Biochemist: What is the starting design, and how does it sit on the target?

Structural biologist: It is a nanobody against the anti-sigma F factor antagonist from Bacillota, and it has no reliably predicted pose. The structures and binding effects we discuss come from a prediction model, so they are presumably reasonable guesses, with no measurement behind them.

Biochemist: The target sequence is MEIELKLVRKNLIVRLKGELDHHTASCFREEVEREFEKEIAQNLVLNLGELTFMDSSGLGVILGRYRRITEKGGKVVVTNMQPQVERLYSLSGLQKIIPHYRREEEALRNL

The starting nanobody, numbered sequentially rather than by an antibody scheme, is EVQLVESGGGVVQPGGSLRLSCVASRIISSIDLMAWYRQTPGNQRDWLATIFEGDFTAYADSVKGRFTVSRDNAKNTVYLQMNSLRPEDTALYYCRDLDTGYWGQGTLVTVSS

Here is the predicted structure of the unmutated complex.
């Protein structure tokens, strides 16, 4: 799994490539936690455009980041989901809690 | 073969409580990603709550603070504790194993005013 990080004002944009599963979830969690420990980022924009697979561990780690960030007054949004990833996201009900958008630009407008 | 069995539904007064159970058969290898839904006649099933691996939970706004999902791995069972029930909570309640996609048969909850 490849992770790209970009800070735009208080918004941490995280772009994932590959798979978010049991094997990769802790790496994602650690990278995001490290950036938020710097106390600059408030919001998370999670771009899943190049994520080809996600399982229950991936859903769990996303929810865990959501809870930590919202406890501190931040927001979390997801963008660019491929159909197979979006199906699992929707079946879990997570889309009704964490909004999703087609593009990062659209997501940033709603923060 | 029946994969998931809900129980615990019944008739309660507004403000009352019920606990629903969802027992998974042995062909369900784990209950790591389980969800509860409800359905009223003529409508789609509405998502209510999910319990994830590691006991993380998520709730729909309509039930947050009133409903609690939990899991007992020893009994291969997921629960939905429903408090402060309202007439609009009247529905057929389903559990679902999101890894396999199996649904239970449903258990009816009626909240009469």
């Amino acid at each position: 799994m490849e992770i790209e990080l970009k800070l735009v004002r208080k918004n941490l944009i995280v772009r994932l490539k590959g798979e978010l599963d049991h094997h990769t979830a802790s790496c994602f969690r650690e990278e995001v936690e490290r950036e938020f420990e710097k106390e600059i980022a408030q919001n998370l924009v999670l771009n899943l455009g190049e994520l080809t697979f996600m399982d229950s561990s991936g859903l769990g780690v996303i929810l865990g980041r959501y809870r930590r960030i919202t406890e501190k007054g931040g927001k979390v949004v997801v963008t660019n989901m491929q159909p197979q990833v979006e199906r699992l996201y929707s079946l879990s009900g997570l889309q009704k809690i964490i909004p999703h958008y087609r593009r990062e630009e659209e997501a940033l407008r709603n923060l | 073969e029946v994969q998931l069995v809900e129980s615990g539904g019944g008739v309660v007064q507004p403000g009352g409580s019920l606990r629903l159970s969802c027992v998974a058969s042995r062909i369900i290898s784990s209950i790591d990603l389980m969800a509860w839904y409800r359905q009223t006649p003529g409508n789609q099933r509405d998502w209510l709550a999910t319990i994830f691996e590691g006991d993380f939970t998520a709730y729909a706004d309509s039930v947050k603070g009133r409903f609690t999902v939990s899991r007992d791995n020893a009994k291969n069972t997921v629960y939905l504790q429903m408090n402060s029930l309202r007439p609009e909570d009247t529905a057929l309640y389903y559990c679902r194993d999101l890894d396999t996609g199996y649904w239970g048969q449903g258990t009816l909850v009626t909240v009469s005013s």

Each trial is compared with the reference, the best design so far. What does F52R do in the nanobody's CDR2?

Structural biologist: It is predicted to bind worse. An aromatic ring gives way to a flexible, charged side chain, but neither version docks convincingly, so I cannot point to a lost contact.

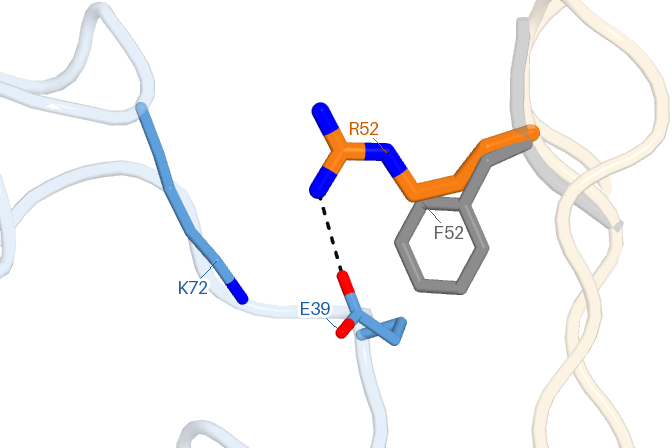
F52R near target E39 and K72, with the old binder laid onto the new pose, the old side chain gray, the new one orange and target residues blue. Throughout, dashed lines are the polar contacts of just the one model drawn; the discussion ignores those that don't recur across predictions.

Biochemist: And D55Y, in the same loop?

Structural biologist: That is predicted to diminish binding. Trading the nanobody's acidic side chain for a large aromatic one leaves the pose just as uncertain, and the cause is unclear.

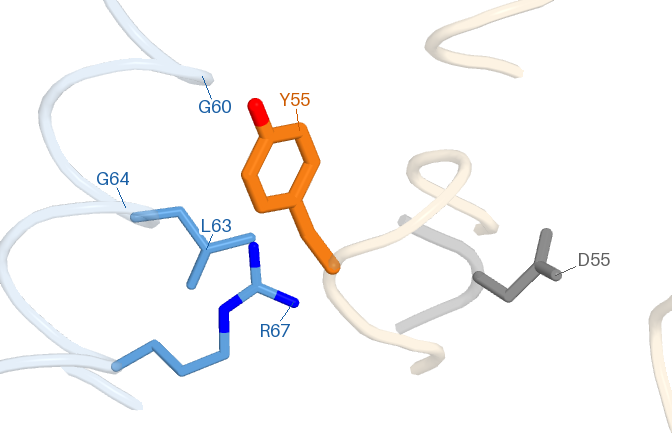
D55Y with target G60, L63, G64 and R67, the old binder laid onto the new pose.

Biochemist: What about L98Y in CDR3?

Structural biologist: The mutation is predicted to be damaging. Tyrosine is bulkier and more polar than leucine, but without a dependable pose for either, I cannot say which property matters.

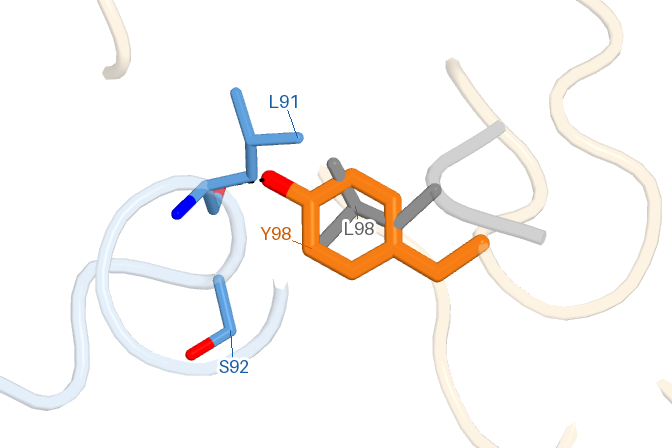
L98Y with target L91 and S92.

Biochemist: How does L33I fare in CDR1?

Structural biologist: It is predicted to be tolerated. A pose does emerge, with I33 resting against target S56 and L59, but rearranging this hydrophobic side chain brings no clear gain. We keep leucine.

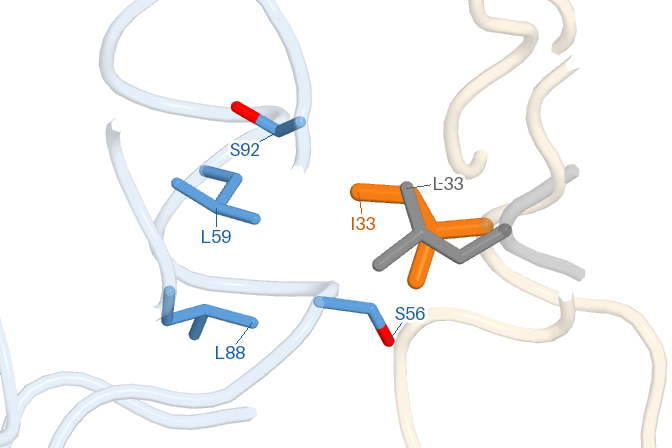
L33I with target S56, L59, L88 and S92.

Biochemist: Back in CDR2, what comes of T57V?

Structural biologist: Predicted binding is about the same. Valine replaces the hydroxyl with a methyl group and finds no lasting partner on the target. The starting design remains the reference.

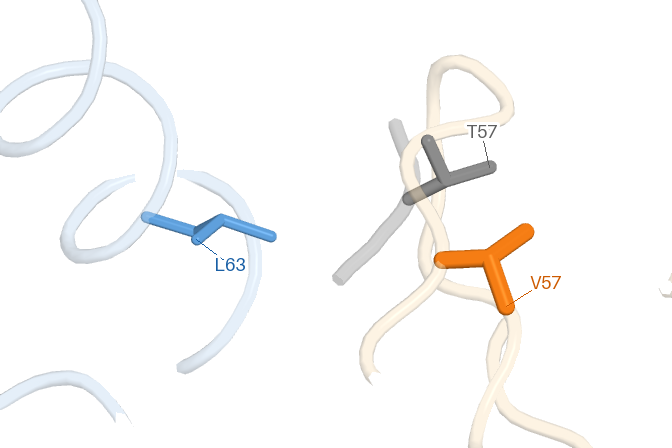
T57V with target L63.

Biochemist: And its neighbor, A58I?

Structural biologist: This is predicted to be advantageous. Where the alanine version has no settled pose, I58 packs against target G93 and I97. The longer hydrophobic side chain probably reaches a patch that a methyl group cannot, helping to anchor the nanobody. A58I joins the reference.

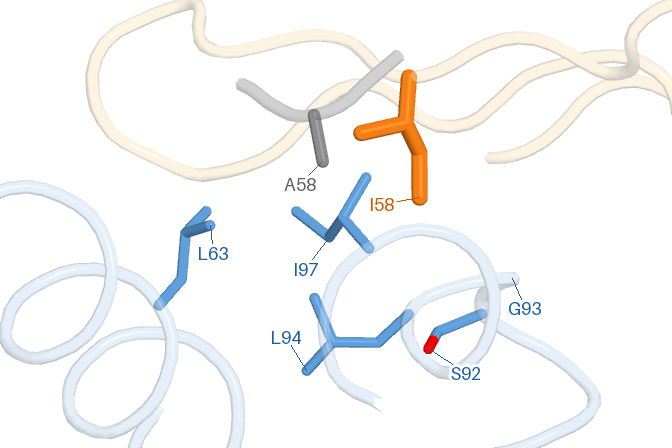
A58I with target L63, S92, G93, L94 and I97.

Biochemist: With that in place, what does T50M do in CDR2?

Structural biologist: It is predicted to bind far worse. T50 sits against target S92 and hydrogen-bonds to its backbone, and with methionine the pose becomes unreliable. The new side chain lacks a hydroxyl and may be too long for the space.

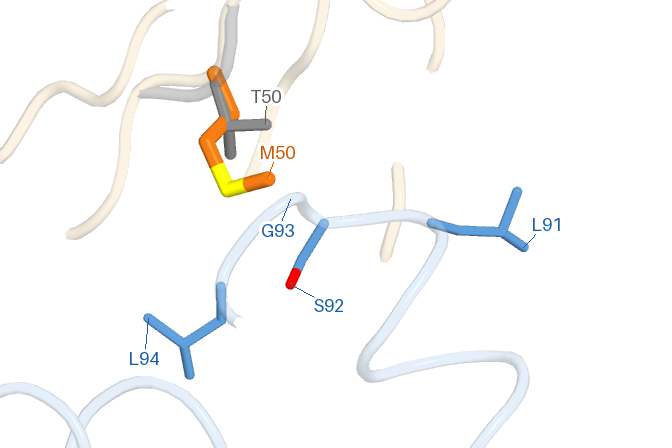
T50M laid onto the earlier design's pose, with target L91, S92, G93 and L94.

Biochemist: What about S29K in CDR1?

Structural biologist: The prediction is essentially unchanged. Neither serine nor lysine keeps up contact with the target, so the added charge seems to have nothing to act on. Serine stays.

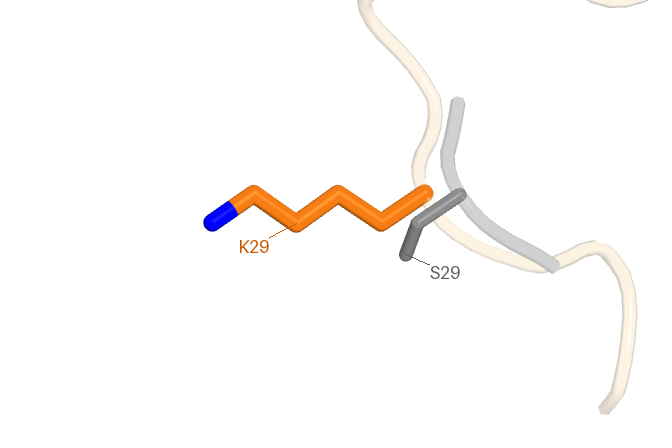
S29K, with no target residue close enough to be drawn.

Biochemist: And R96K in CDR3?

Structural biologist: It is predicted to be tolerated, with no real gain. The nanobody's R96 lies near target R87, an unfavorable pairing of positive charges. Lysine only grazes target L91 and is still positive, so it may leave the underlying problem in place. The reference keeps arginine.

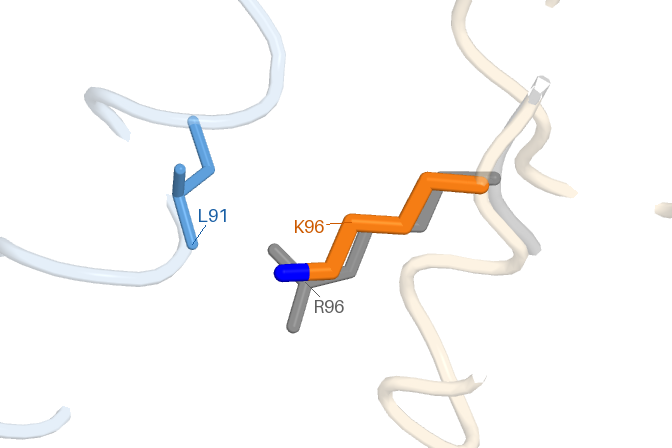
R96K with target L91.

Biochemist: What happens with T50A?

Structural biologist: That is predicted to diminish binding. The hydrogen bond to the backbone of target S92 disappears, and the packing shrinks to a light touch. Alanine is unlikely to crowd anything, which suggests that threonine makes a useful contribution of its own.

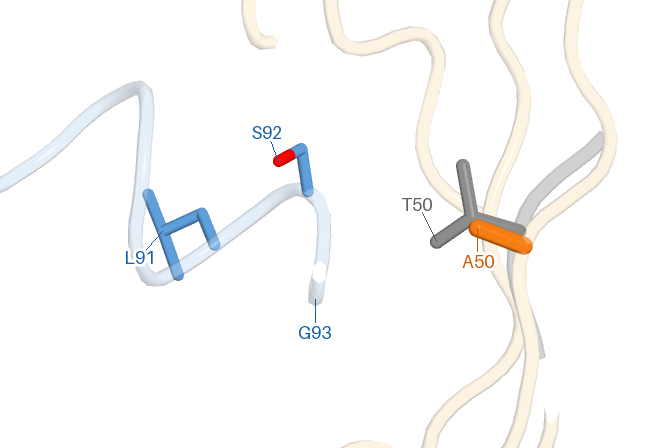
T50A with target L91, S92 and G93.

Biochemist: And T50V?

Structural biologist: It is predicted to be very damaging, and the pose is no longer trustworthy. Valine has nearly threonine's shape, so this points to the hydroxyl that bonds to target S92. Valine and methionine may fare worse than alanine because they also push nonpolar bulk against a polar backbone group.

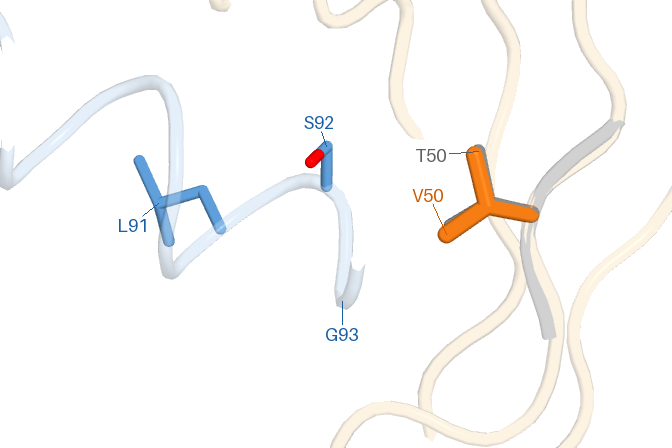
T50V laid onto the earlier design's pose, with target L91, S92 and G93.

Biochemist: What does L98N do?

Structural biologist: The variant is predicted to bind much worse. In the reference, L98 lies against target L91 and S92, whereas asparagine leaves no dependable pose. Its polar amide is probably a poor substitute for leucine against the hydrophobic side chain of L91.

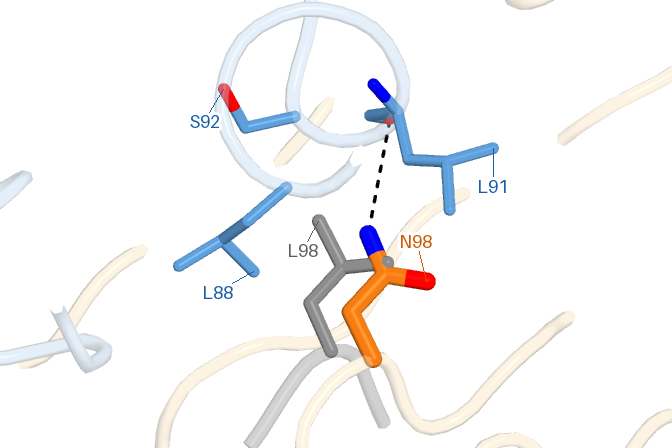
L98N with target L88, L91 and S92.

Biochemist: How about R96I?

Structural biologist: It is predicted to boost binding greatly. Isoleucine makes no consistent target contact here, but the positive charge near target R87 is gone, and the nanobody's I58 now also packs against target L94. Since lysine keeps the charge and does not help, relief of repulsion is a likely explanation. The reference now carries A58I+R96I.

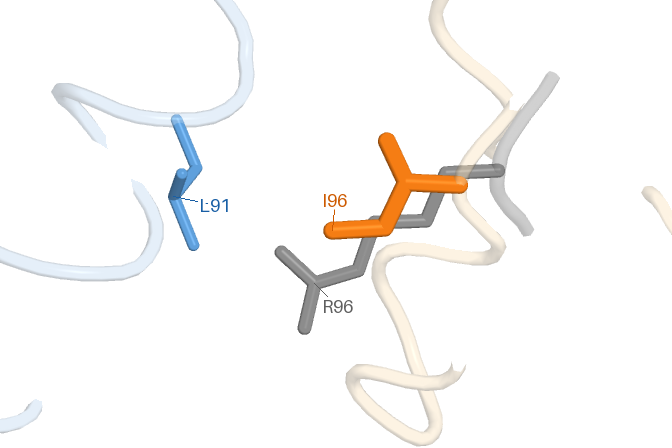
R96I with target L91.

Biochemist: On that background, what does L98F do?

Structural biologist: It is predicted to diminish binding sharply. Phenylalanine keeps leucine's contacts with target L91 and S92 and adds L88, so the contacts alone do not explain the loss. With tyrosine and asparagine also unfavorable, I infer that the site needs leucine's size and shape as well as its hydrophobicity.

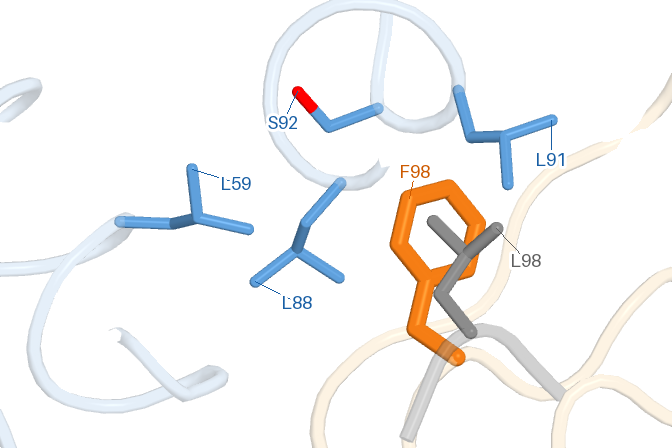
L98F with target L59, L88, L91 and S92.

Biochemist: And F52A?

Structural biologist: The variant is predicted to bind worse. F52 packs against target L59 and L63, while alanine only brushes L63. The nanobody's W47 picks up target I97, but I58 loses L94. Removing the ring apparently uncovers a hydrophobic stretch of helix and shifts the packing nearby.

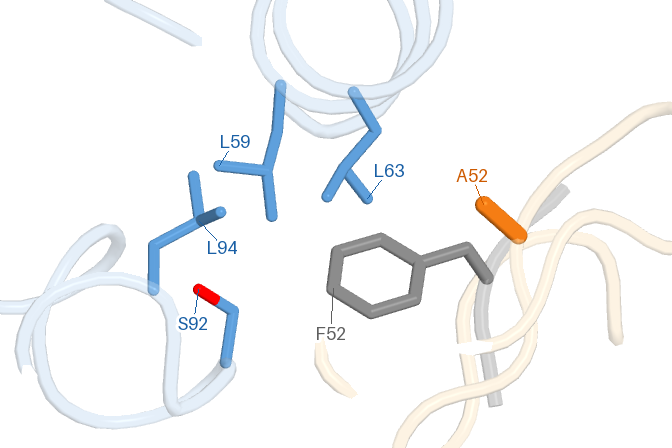
F52A with target L59, L63, S92 and L94.

Biochemist: What about D32E in CDR1?

Structural biologist: This one is predicted to be neutral. Aspartate just reaches target S56, and the longer glutamate has no stable contact. The charge is preserved and little is given up. D32 stays.

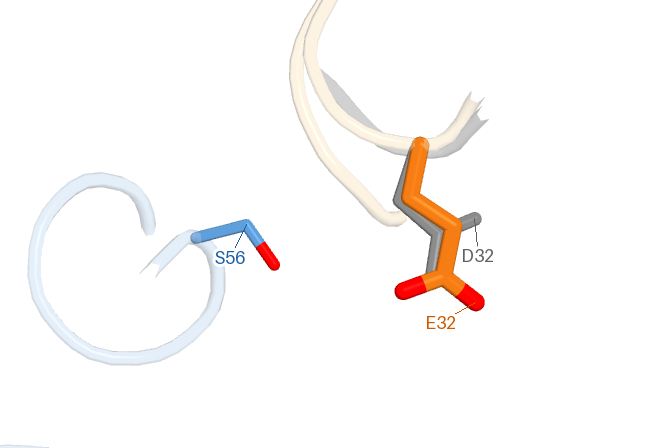
D32E with target S56.

Biochemist: How does F52T compare with the reference?

Structural biologist: It is predicted to be severely damaging. Threonine touches target G60 but gives up the packing on L59 and L63. Like the arginine and alanine results, that suggests a need for a large hydrophobic side chain, though the contacts do not show why threonine costs more than alanine.

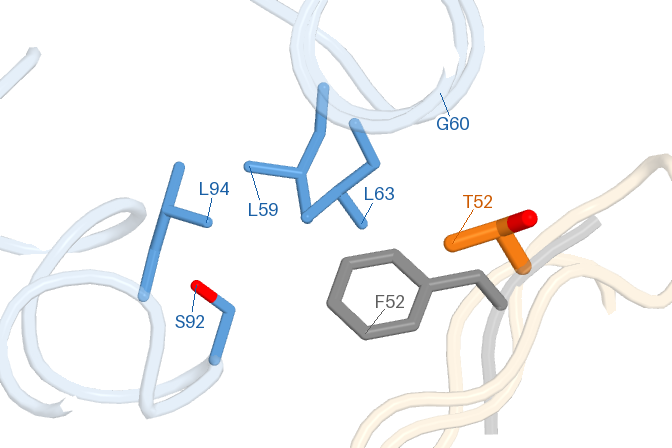
F52T with target L59, G60, L63, S92 and L94.

Biochemist: And next door, E53Y?

Structural biologist: Tyrosine there is predicted to diminish binding. The nanobody's E53 hydrogen-bonds to target S57, and the aromatic replacement finds no steady partner. A flexible carboxylate probably suits that serine better than a rigid ring does.

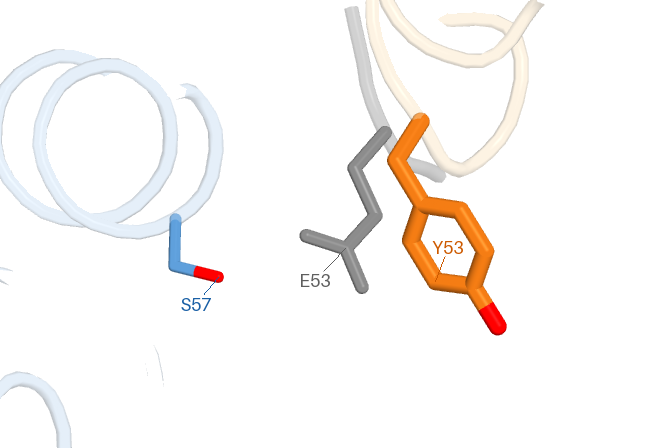
E53Y with target S57.

Biochemist: What does L33G do?

Structural biologist: It is predicted to bind far better. L33 packs against target S56 and L59, and glycine barely reaches S56, but other residues gain. The nanobody's Y37 now packs against target L91, and F52 adds G60 and S92, although F56 loses its packing on R67. Since the equally bulky isoleucine made little difference in the starting design, I suspect that removing the side chain lets the surfaces settle together. Glycine's backbone flexibility could also help. L33G is carried forward.

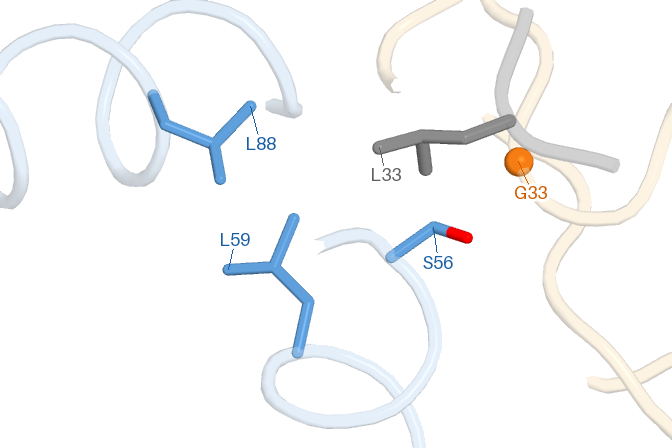
L33G with target S56, L59 and L88.

Biochemist: Which design comes out best overall?

Structural biologist: The one with L33G+A58I+R96I. It is predicted to bind far better than the start and has a confidently modelled interface. Its sequence is EVQLVESGGGVVQPGGSLRLSCVASRIISSIDGMAWYRQTPGNQRDWLATIFEGDFTIYADSVKGRFTVSRDNAKNTVYLQMNSLRPEDTALYYCIDLDTGYWGQGTLVTVSS

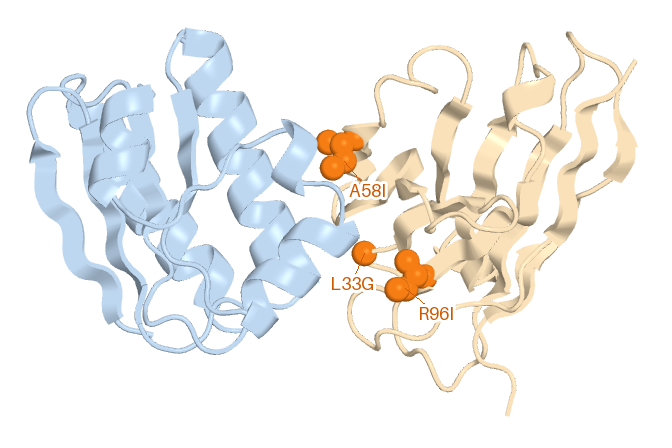
The whole final complex, with the target pale blue, the binder pale orange and the side chains that differ from the start as orange spheres.

Biochemist: So what does this target want from a binder?

Structural biologist: The predictions favor hydrophobic cover for two neighboring helical regions. On one, the nanobody's F52 covers target L59, G60 and L63, and F56 meets L63 and G64. On the other, Y37, I96, L98 and W103 gather around target L91, while W47 lies against S92, G93 and K96. I58 spans the two, touching target L63, L94 and I97.

Hydrogen bonds appear to position that packing. The nanobody's T50 and W47 bond to the backbone of target S92, and Y37 to that of L91. D32 bonds to target H22, E53 to S57, and the backbone of T57 to R67. D99 bonds to target S56, although it sits near the like charge of target D55. Several of these residues, including the framework aromatics, are never mutated here, so their importance is inferred from the pose alone.

For the nanobody's side chains, the predictions favor a small hydroxyl-bearing residue at 50, an aromatic ring at 52, glutamate at 53, isoleucine at 58, an uncharged hydrophobic residue at 96, leucine at 98 and glycine at 33. They argue against positive charge near target R87, nonpolar replacements for T50, small or polar residues at 52, aromatic or amide side chains at 98, and bulk at 33 that may hold the rest of the interface away.